# Mutations in a nanobody designed against CutA

The target was CutA, a bacterial divalent-cation tolerance protein. The site was a patch of its surface where helices, β-strands and loops meet, offering aromatic rings, acidic side chains and exposed backbone. The binder was a 125-residue nanobody, numbered sequentially along its chain.

Target sequence: MDYIQVMTTVPKREDAERISKELLKKRLAACIQFFEVRSLYWWEGKVEESSEYLLLIKTKSKVYGELEKEILSLHPYETPEIIAVPIRGGFSGYLSWIDGEVK

Starting nanobody: QVQLQESGGGTVQPGGSLKLSCSAAPEGLSSFHITGWFRQAPGQEREFVAGILKRNDYTYYADSVKGRFTISRDNAMNAVYLQMNSVKAEDTAVYYCAAGRGGFGRHVFKNFDYWGQGTQVTVSS

Predicted complex (target, then binder):
Amino acid sequence: MDYIQVMTTVPKREDAERISKELLKKRLAACIQFFEVRSLYWWEGKVEESSEYLLLIKTKSKVYGELEKEILSLHPYETPEIIAVPIRGGFSGYLSWIDGEVK
Amino acid sequence: QVQLQESGGGTVQPGGSLKLSCSAAPEGLSSFHITGWFRQAPGQEREFVAGILKRNDYTYYADSVKGRFTISRDNAMNAVYLQMNSVKAEDTAVYYCAAGRGGFGRHVFKNFDYWGQGTQVTVSS
Repeated sequence: MDYIQVMTTVPKREDAERISKELLKKRLAACIQFFEVRSLYWWEGKVEESSEYLLLIKTKSKVYGELEKEILSLHPYETPEIIAVPIRGGFSGYLSWIDGEVK
Repeated sequence: QVQLQESGGGTVQPGGSLKLSCSAAPEGLSSFHITGWFRQAPGQEREFVAGILKRNDYTYYADSVKGRFTISRDNAMNAVYLQMNSVKAEDTAVYYCAAGRGGFGRHVFKNFDYWGQGTQVTVSS
């Protein structure tokens, strides 16, 4: 069983709440945490800065395709950041819980 | 070369309603990732009014028009509409349709590359 943390950023807290609730309702994630971040990035030759909310989505690799599609359907950006990192280790009780909650 | 065409402008009484339309030729609006409306009153800077994403029909509104204006897309007609309800004198402006094929991540509203000629909306006092 391969577990992953999927990450995406949104501009407003309301966006983070809306996406989180829908992903949990559809059993595409077991746990979602989000918090405000400062984003610095290149845009048209300049470094720009903005405030965003970063979502940390605990799930399993099996559902990534469906998860990505759902995030895309709800996301306010045309080309959103959606990336996944492998969870190479964790408390087995927590990981087993992820497997049990995610479809 | 893509050309955007607005229609539906005119004179409306305060509290009234008006519907603007936007289309594109030769490619149609479905070839753009985002379509939106901007407006410019005399002596003021152009300001964003509303926008809609092609990918998921997600809509954006300026605070000044929330609850009064509705942007929508009709794929069969290949058109984008701005329904203006409860109009105020402050809504008097030239309204421009705009569309873009760029606009990535946080910058969805900064890459409007194509603009219409504008249509006048006048709210009579």

At the start, the nanobody's CDR1 touched target Glu78, in the loop running from His75 to Thr79. CDR2 lay against that loop and the helix before it, while CDR3 reached the loop and the strand residues Tyr41, Trp43, Glu48 and Glu52.

All structures and binding outcomes here were predicted by computation, and none was measured. Each variant was made from, and compared with, the best design so far, called the reference. Mutations always refer to the nanobody.

## Phe104→Thr

Phe104→Thr in CDR3 left predicted affinity essentially unchanged, and the reference stayed. The phenylalanine had rested against target Thr79, whereas the smaller threonine only grazed Trp43, Glu78 and Thr79. The ring apparently contributed little in the starting design.

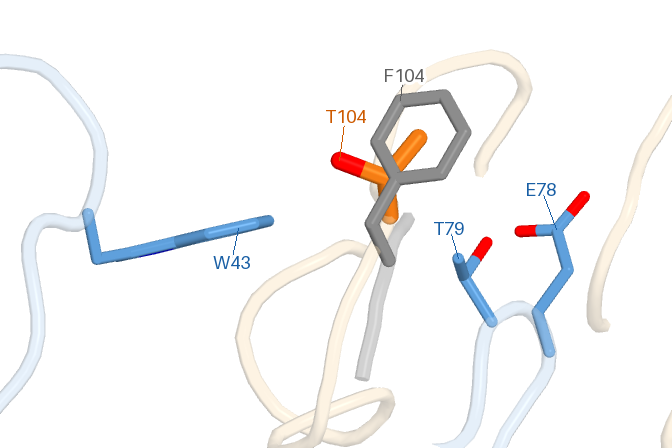
Phe104→Thr beside target Trp43, Glu78 and Thr79, with the old side chain in gray, the new one in orange and target residues in blue. These views use one predicted model apiece and draw its polar contacts as dashes; the discussion ignores those that don't recur across predictions.

## Tyr58→Gln

The calculation disfavored Tyr58→Gln in CDR2. The tyrosine had hydrogen-bonded to target Asp15 and lain against Pro76, and the variant could not be placed reliably. Glutamine can form hydrogen bonds but has no flat ring to set against a proline, which may explain the loss.

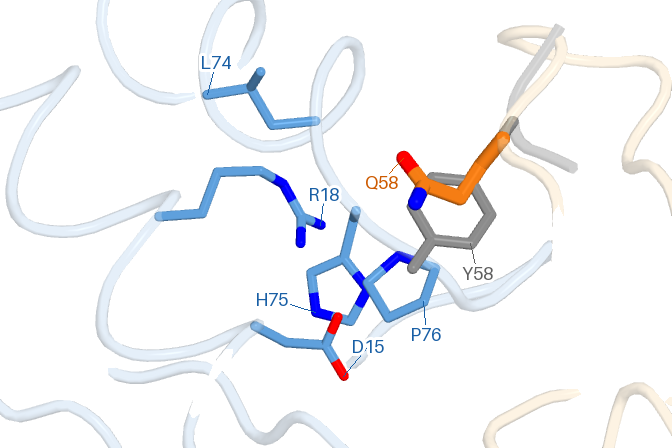
Tyr58→Gln near target Asp15, Arg18 and Pro76.

## Lys110→Glu

Predicted affinity increased with Lys110→Glu in CDR3, and this variant became the reference. The lysine had made no lasting contact, but the glutamate hydrogen-bonded to target Trp43, whose indole NH is a natural partner for a carboxylate. Elsewhere, nanobody Arg55 gained a salt bridge to target Glu78, and nanobody Arg106 traded its salt bridge with Glu52 for contact with Ser50. Together these changes seem to have outweighed placing a negative charge near target Glu44.

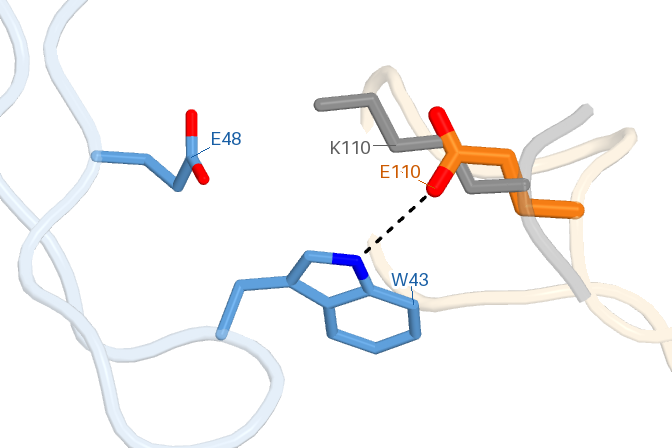
Lys110→Glu near target Trp43 and Glu48.

## Arg55→Asn, Asn56→Asp, Phe104→Leu and Arg106→Asn

These mutations sharply decreased predicted affinity, and no dependable binding mode emerged. In the reference, CDR2 residues Arg55 and Asn56 hydrogen-bonded to the target backbone between Leu72 and Glu78. In CDR3, Phe104 now lay against target Tyr41, Trp43 and Thr79, and Arg106 against Ser50 and Tyr77. Shortening the arginines removed reach and charge, and aspartate cannot donate hydrogen bonds as asparagine does, but no single cause was isolated.

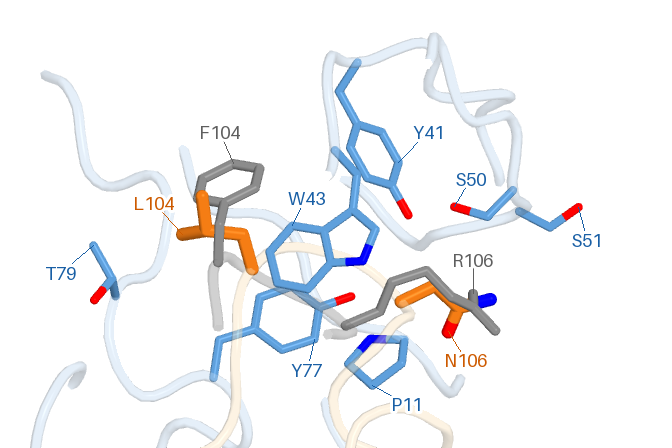
Arg106→Asn and Phe104→Leu among target Tyr41, Trp43, Ser50, Tyr77 and Thr79.

## Phe104→Tyr

Phe104→Tyr was strongly disfavored by the calculation. Where phenylalanine had touched target Tyr41, Trp43 and Thr79, tyrosine kept only Trp43. Nanobody Gly105 also lost its backbone hydrogen bond to Thr79, and Glu110 its bond to Trp43. In this background, the added hydroxyl seems to have unseated the surrounding stretch of CDR3.

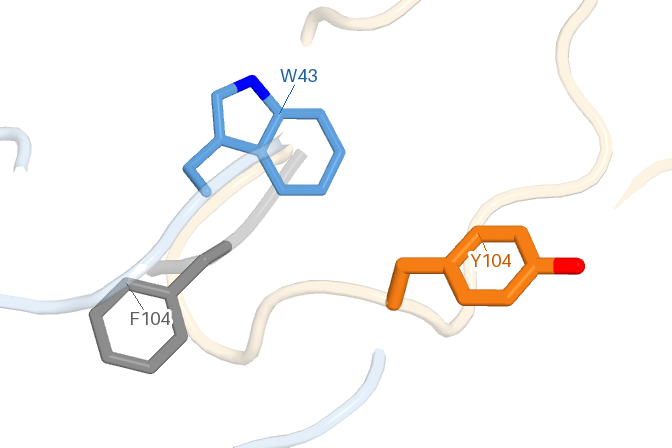
Phe104→Tyr beside target Trp43, with the earlier binder laid onto the new pose.

## Leu53→Trp, Arg101→Tyr, Phe104→Tyr and Arg106→Leu

Predicted affinity fell steeply with this combination, whose position on the target was uncertain. Leu53 in CDR2 had fitted against target Pro76 and Glu78, where tryptophan may be too bulky. In CDR3, Arg101 had only brushed Glu78, while Arg106 had lain along Ser50 and Tyr77. The set also included Phe104→Tyr, already costly by itself, so it said little about the other mutations.

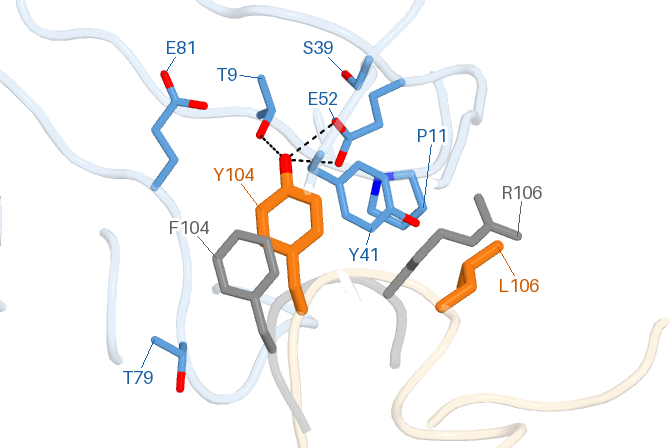
Arg106→Leu and Phe104→Tyr near target Pro11, Tyr41, Glu52 and Thr79.

## Arg55→Trp, Asn56→Tyr, Val108→Arg and Glu110→Leu

The calculation weighed heavily against this variant and found no convincing pose for it. Large aromatics replaced the CDR2 residues that bonded to the target's helix end and adjoining loop. Leucine could not keep Glu110's hydrogen bond to target Trp43, and a long arginine replaced a valine that had skimmed Pro76 and Glu78. Lost hydrogen bonds and crowding were both plausible causes.

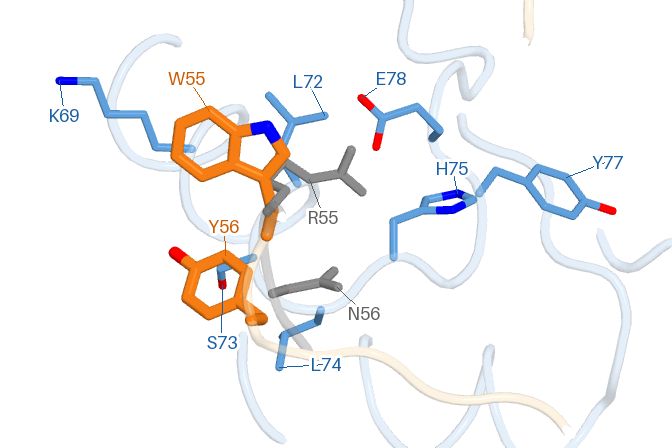
Asn56→Tyr and Arg55→Trp near target Leu72, Ser73, His75 and Glu78, with the variant laid onto the earlier design's pose.

## His33→Ser, Arg106→Gln, Glu110→Lys and Asn111→Ser

Together these mutations decreased predicted affinity. Ser33 in CDR1 preserved histidine's hydrogen bond to target Glu78. Gln106 stayed against target Tyr77 and exchanged contact with Ser50 for a bond to the Ser51 backbone, while Ser111, like asparagine, touched Trp43 only lightly. The clearest losses were the bond from position 110 to Trp43 and nanobody Arg55's salt bridge to Glu78. Both had arrived with Lys110→Glu, making its reversal a likely contributor.

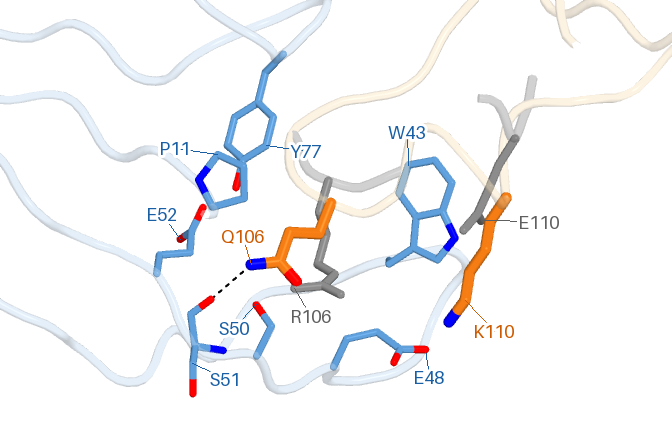
Arg106→Gln and Glu110→Lys near target Trp43, Glu48, Ser51 and Tyr77.

## Val108→Thr

Val108→Thr in CDR3 was favored by the calculation and was carried forward. Valine had made only glancing contact with target Pro76 and Glu78. Threonine settled against Tyr77 and Glu78 and hydrogen-bonded to the Glu78 backbone. The two side chains are nearly the same shape, so the hydroxyl probably supplied a polar partner without crowding the loop. Nanobody Arg106 also gained packing and a backbone hydrogen bond at target Pro11, while Tyr58 lost its bond to Asp15, which thus appeared dispensable.

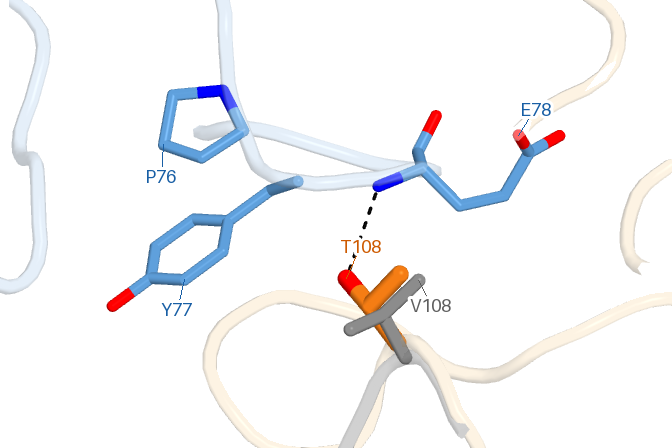
Val108→Thr beside target Pro76, Tyr77 and Glu78.

## His33→Ala, Lys54→Thr, Phe104→Tyr and Asn111→Lys

This set increased predicted affinity, and all its mutations entered the reference. Lys111 in CDR3 turned a faint contact into packing against target Trp43 and Glu44, with a salt bridge to Glu44. Nanobody Glu110 was no longer close to that like charge. Ala33 still touched target Glu78, though without a hydrogen bond, and position 54 in CDR2 remained free of steady contacts.

This time Tyr104 kept the contacts with target Tyr41, Trp43 and Thr79, and nanobody Gly103 gained a backbone hydrogen bond to Thr79. Nanobody Arg55 gave up its Glu78 salt bridge and its bond to the His75 backbone. Lys111 offered an appealing explanation for the gain, but was never tested alone. The different behavior of Tyr104 suggested that its fit depended on the rest of the binder.

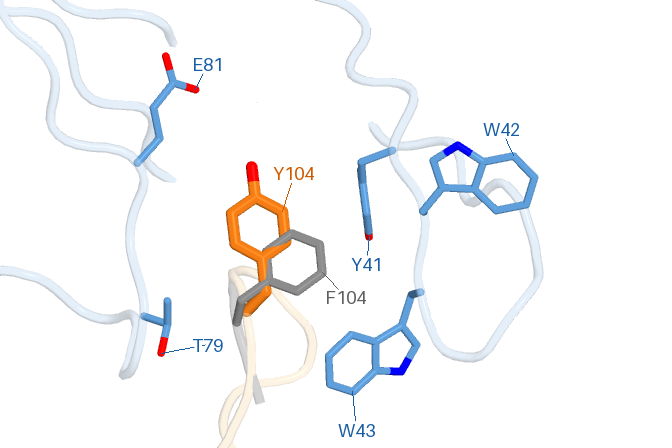
Phe104→Tyr among target Tyr41, Trp43 and Thr79.

## Leu53→Ala, Asn56→His, Gly102→Leu and Gly105→Pro

A large decrease in predicted affinity followed these mutations, and the complex could not be modelled with confidence. In CDR2, alanine shortened the side chain resting on target Glu78, and histidine replaced the amide bonded to the Leu72, Ser73 and His75 backbone. In CDR3, Gly102 had been just within reach of Glu78, and Gly105 had paired with the Thr79 backbone. Leucine adds bulk, and proline is rigid and lacks a backbone NH, so either could have disrupted that close approach.

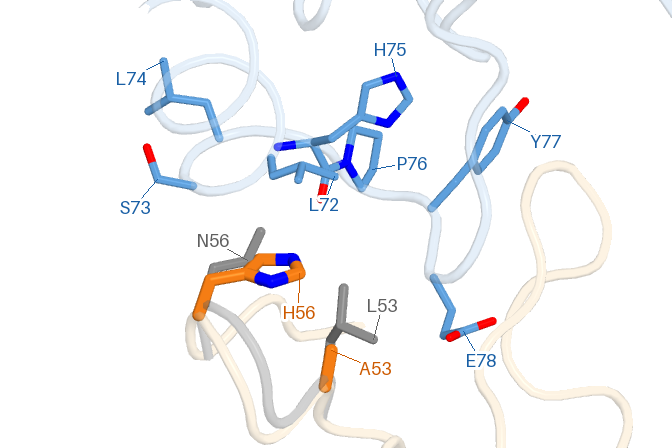
Asn56→His and Leu53→Ala along target Leu72 to Glu78, with the variant laid onto the earlier design's pose.

## Arg55→Asn, Tyr58→Val, Gly102→Arg and His107→Ile

This variant was strongly disfavored by the calculation, and its pose shifted. His107 in CDR3 had hydrogen-bonded to target Tyr41 and Trp43 and packed against them and Glu48, whereas isoleucine only brushed Pro76 and Tyr77. Asn55 lost arginine's backbone bonds to the target loop, and Val58 touched Arg18 instead of Pro76. New contacts, including a salt bridge from Arg102 to target Glu78 and a bond from nanobody Tyr60 to Asp15, apparently could not make up for these losses.

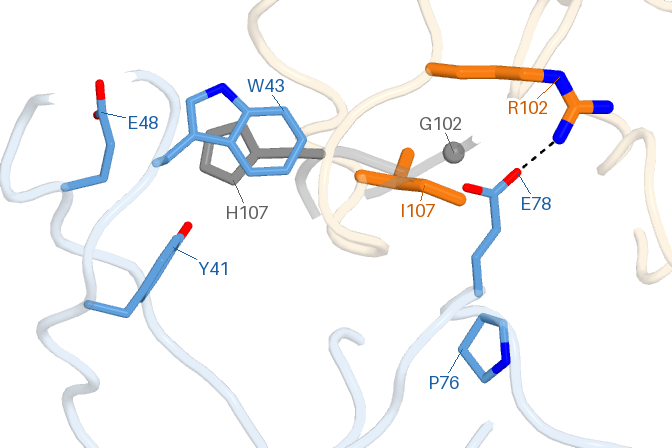
His107→Ile and Gly102→Arg near target Tyr41, Trp43, Pro76 and Glu78.

## Thr54→Ser

Thr54→Ser made no appreciable difference to predicted affinity, so threonine stayed. Neither side chain held a steady contact with the target, consistent with a CDR2 position that contributed little directly.

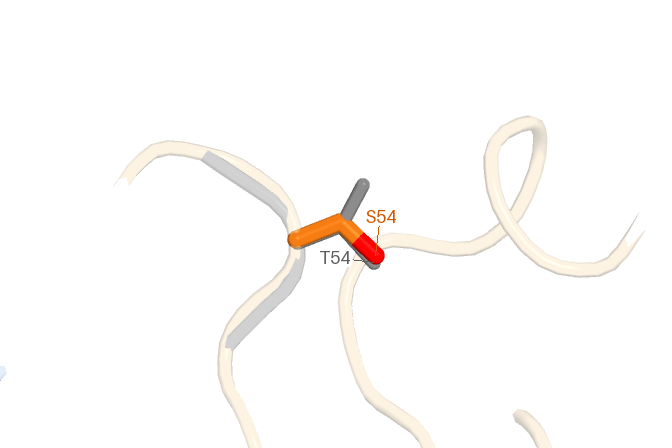
Thr54→Ser, with no target residue close enough to be drawn.

## Leu53→Phe

With Leu53→Phe, predicted affinity decreased greatly. Leucine had rested on target Glu78, and the ring extended the contact to Pro76 and Tyr77, while nanobody Tyr58 regained its bond to Asp15. In CDR3, however, Gly103 lost its backbone bond to target Thr79 and Lys111 its packing against Glu44. Extra bulk in CDR2 may have come at the expense of CDR3's fit.

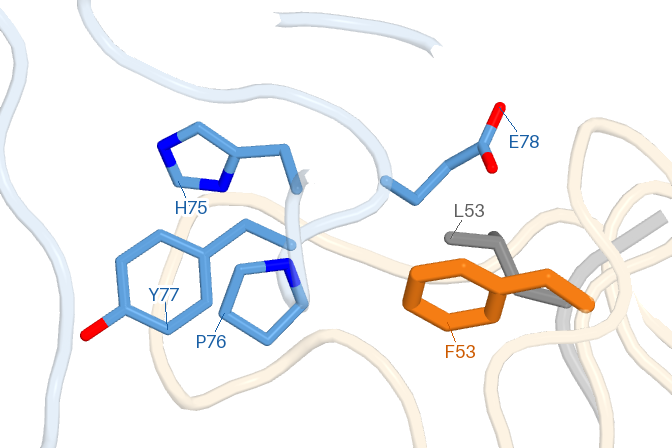
Leu53→Phe against target Pro76, Tyr77 and Glu78.

## Gly105→Gln

Gly105→Gln was disfavored by the calculation. Glutamine kept the backbone bond to target Thr79 and added a hydrogen bond to Thr9 and packing against Tyr77, so the contacts did not explain the result. One possibility is that CDR3 needed glycine's backbone freedom here.

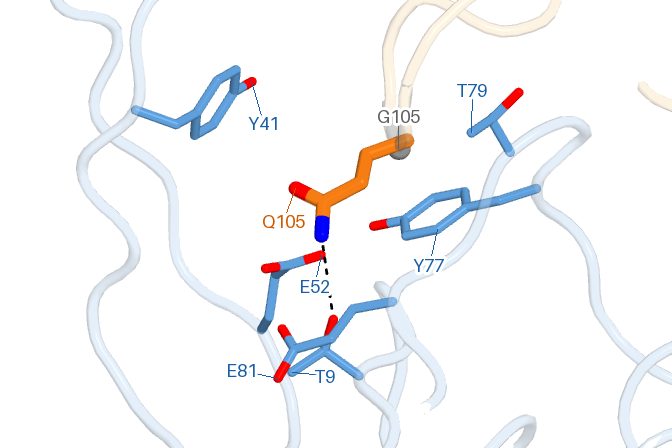
Gly105→Gln near target Thr9, Tyr77 and Thr79.

## Tyr104→His

Predicted affinity decreased when Tyr104 became histidine. The smaller, more polar ring kept target Trp43 but lost Tyr41 and Thr79. Nanobody Gly103 lost its bond to Thr79, and His107 and Lys111 their packing against target Glu48 and Glu44, respectively. Although nanobody Arg55 recovered its Glu78 salt bridge, the pattern resembled the lone Phe104→Tyr mutation: a ring touching only Trp43 went with a looser CDR3.

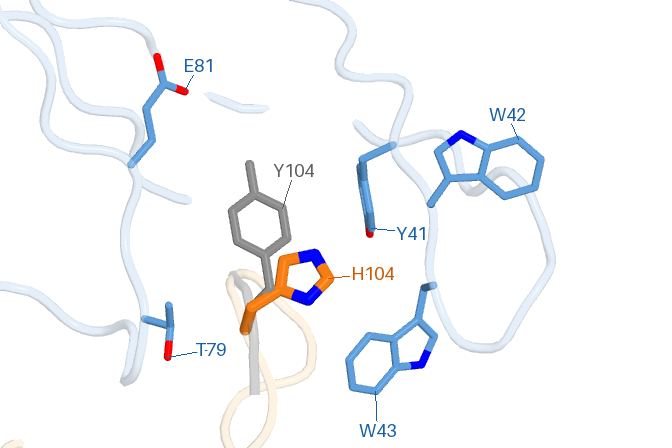
Tyr104→His near target Tyr41, Trp43 and Thr79.

## Tyr58→Arg, Tyr104→Glu, Thr108→Ile and Lys111→Arg

These mutations decreased predicted affinity by a wide margin and left no trustworthy pose. Charged side chains replaced the ring on target Pro76 and the ring against Tyr41, Trp43 and Thr79. Isoleucine removed the hydroxyl that suited the Glu78 backbone, while Arg111 at least kept the charge that had paired with Glu44. The individual effects could not be separated.

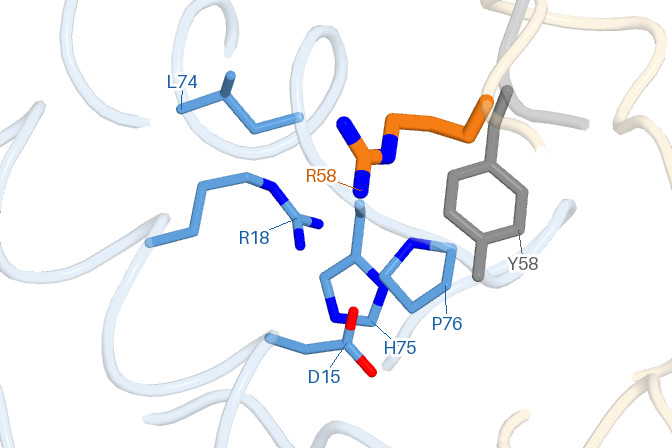
Tyr58→Arg near target Asp15, Arg18 and Pro76.

## The resulting design

The best design overall carried His33→Ala, Lys54→Thr, Phe104→Tyr, Val108→Thr, Lys110→Glu and Asn111→Lys. The calculation favored it far above the starting nanobody and modelled its interface with confidence.

Final nanobody: QVQLQESGGGTVQPGGSLKLSCSAAPEGLSSFAITGWFRQAPGQEREFVAGILTRNDYTYYADSVKGRFTISRDNAMNAVYLQMNSVKAEDTAVYYCAAGRGGYGRHTFEKFDYWGQGTQVTVSS

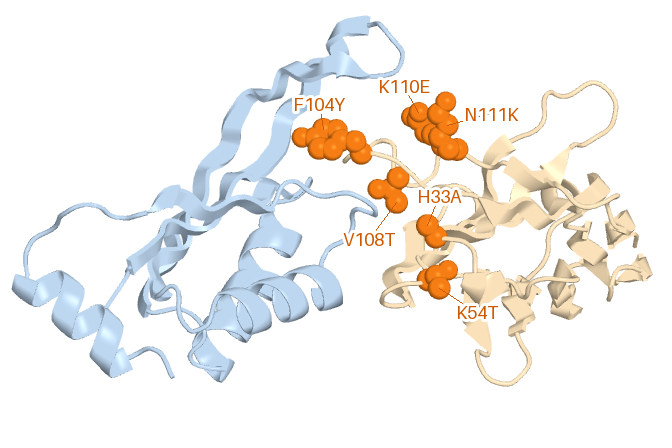
The whole final complex, with the target in pale blue, the binder in pale orange and side chains that differ from the start as orange spheres.

## What CutA wants from a binder

The predictions favored a binder that held two neighboring surfaces at once. The first was the target's helix end and loop from Leu72 to Thr79, where exposed backbone suited hydrogen-bonding partners: nanobody Arg55, Asn56, the small hydroxyl-bearing Thr108, and the backbones of Gly103 and Gly105. Moderately sized Leu53 against target Glu78, the Tyr58 ring against Pro76, and long Arg106 across Pro11, Ser50 and Tyr77 completed this side.

The second was the target's aromatic pair, Tyr41 and Trp43. Here the favored design had a hydrogen-bonding ring at nanobody position 107, a carboxylate at 110 for Trp43, and a lysine at 111 for Glu44. At 104 it had an aromatic ring spanning Tyr41, Trp43 and Thr79, though tyrosine worked only in a suitable background. Support for Glu110 and Thr108 came from single mutations, whereas positions 55, 56, 106, 107 and 111 were changed only in groups and remain less certain.

The predictions argued against aromatic bulk at 53, losing the ring at 58, replacing Gly105, and putting histidine at 104. They gave no reward for extra contacts that came with a loosening of CDR3's hold on the target.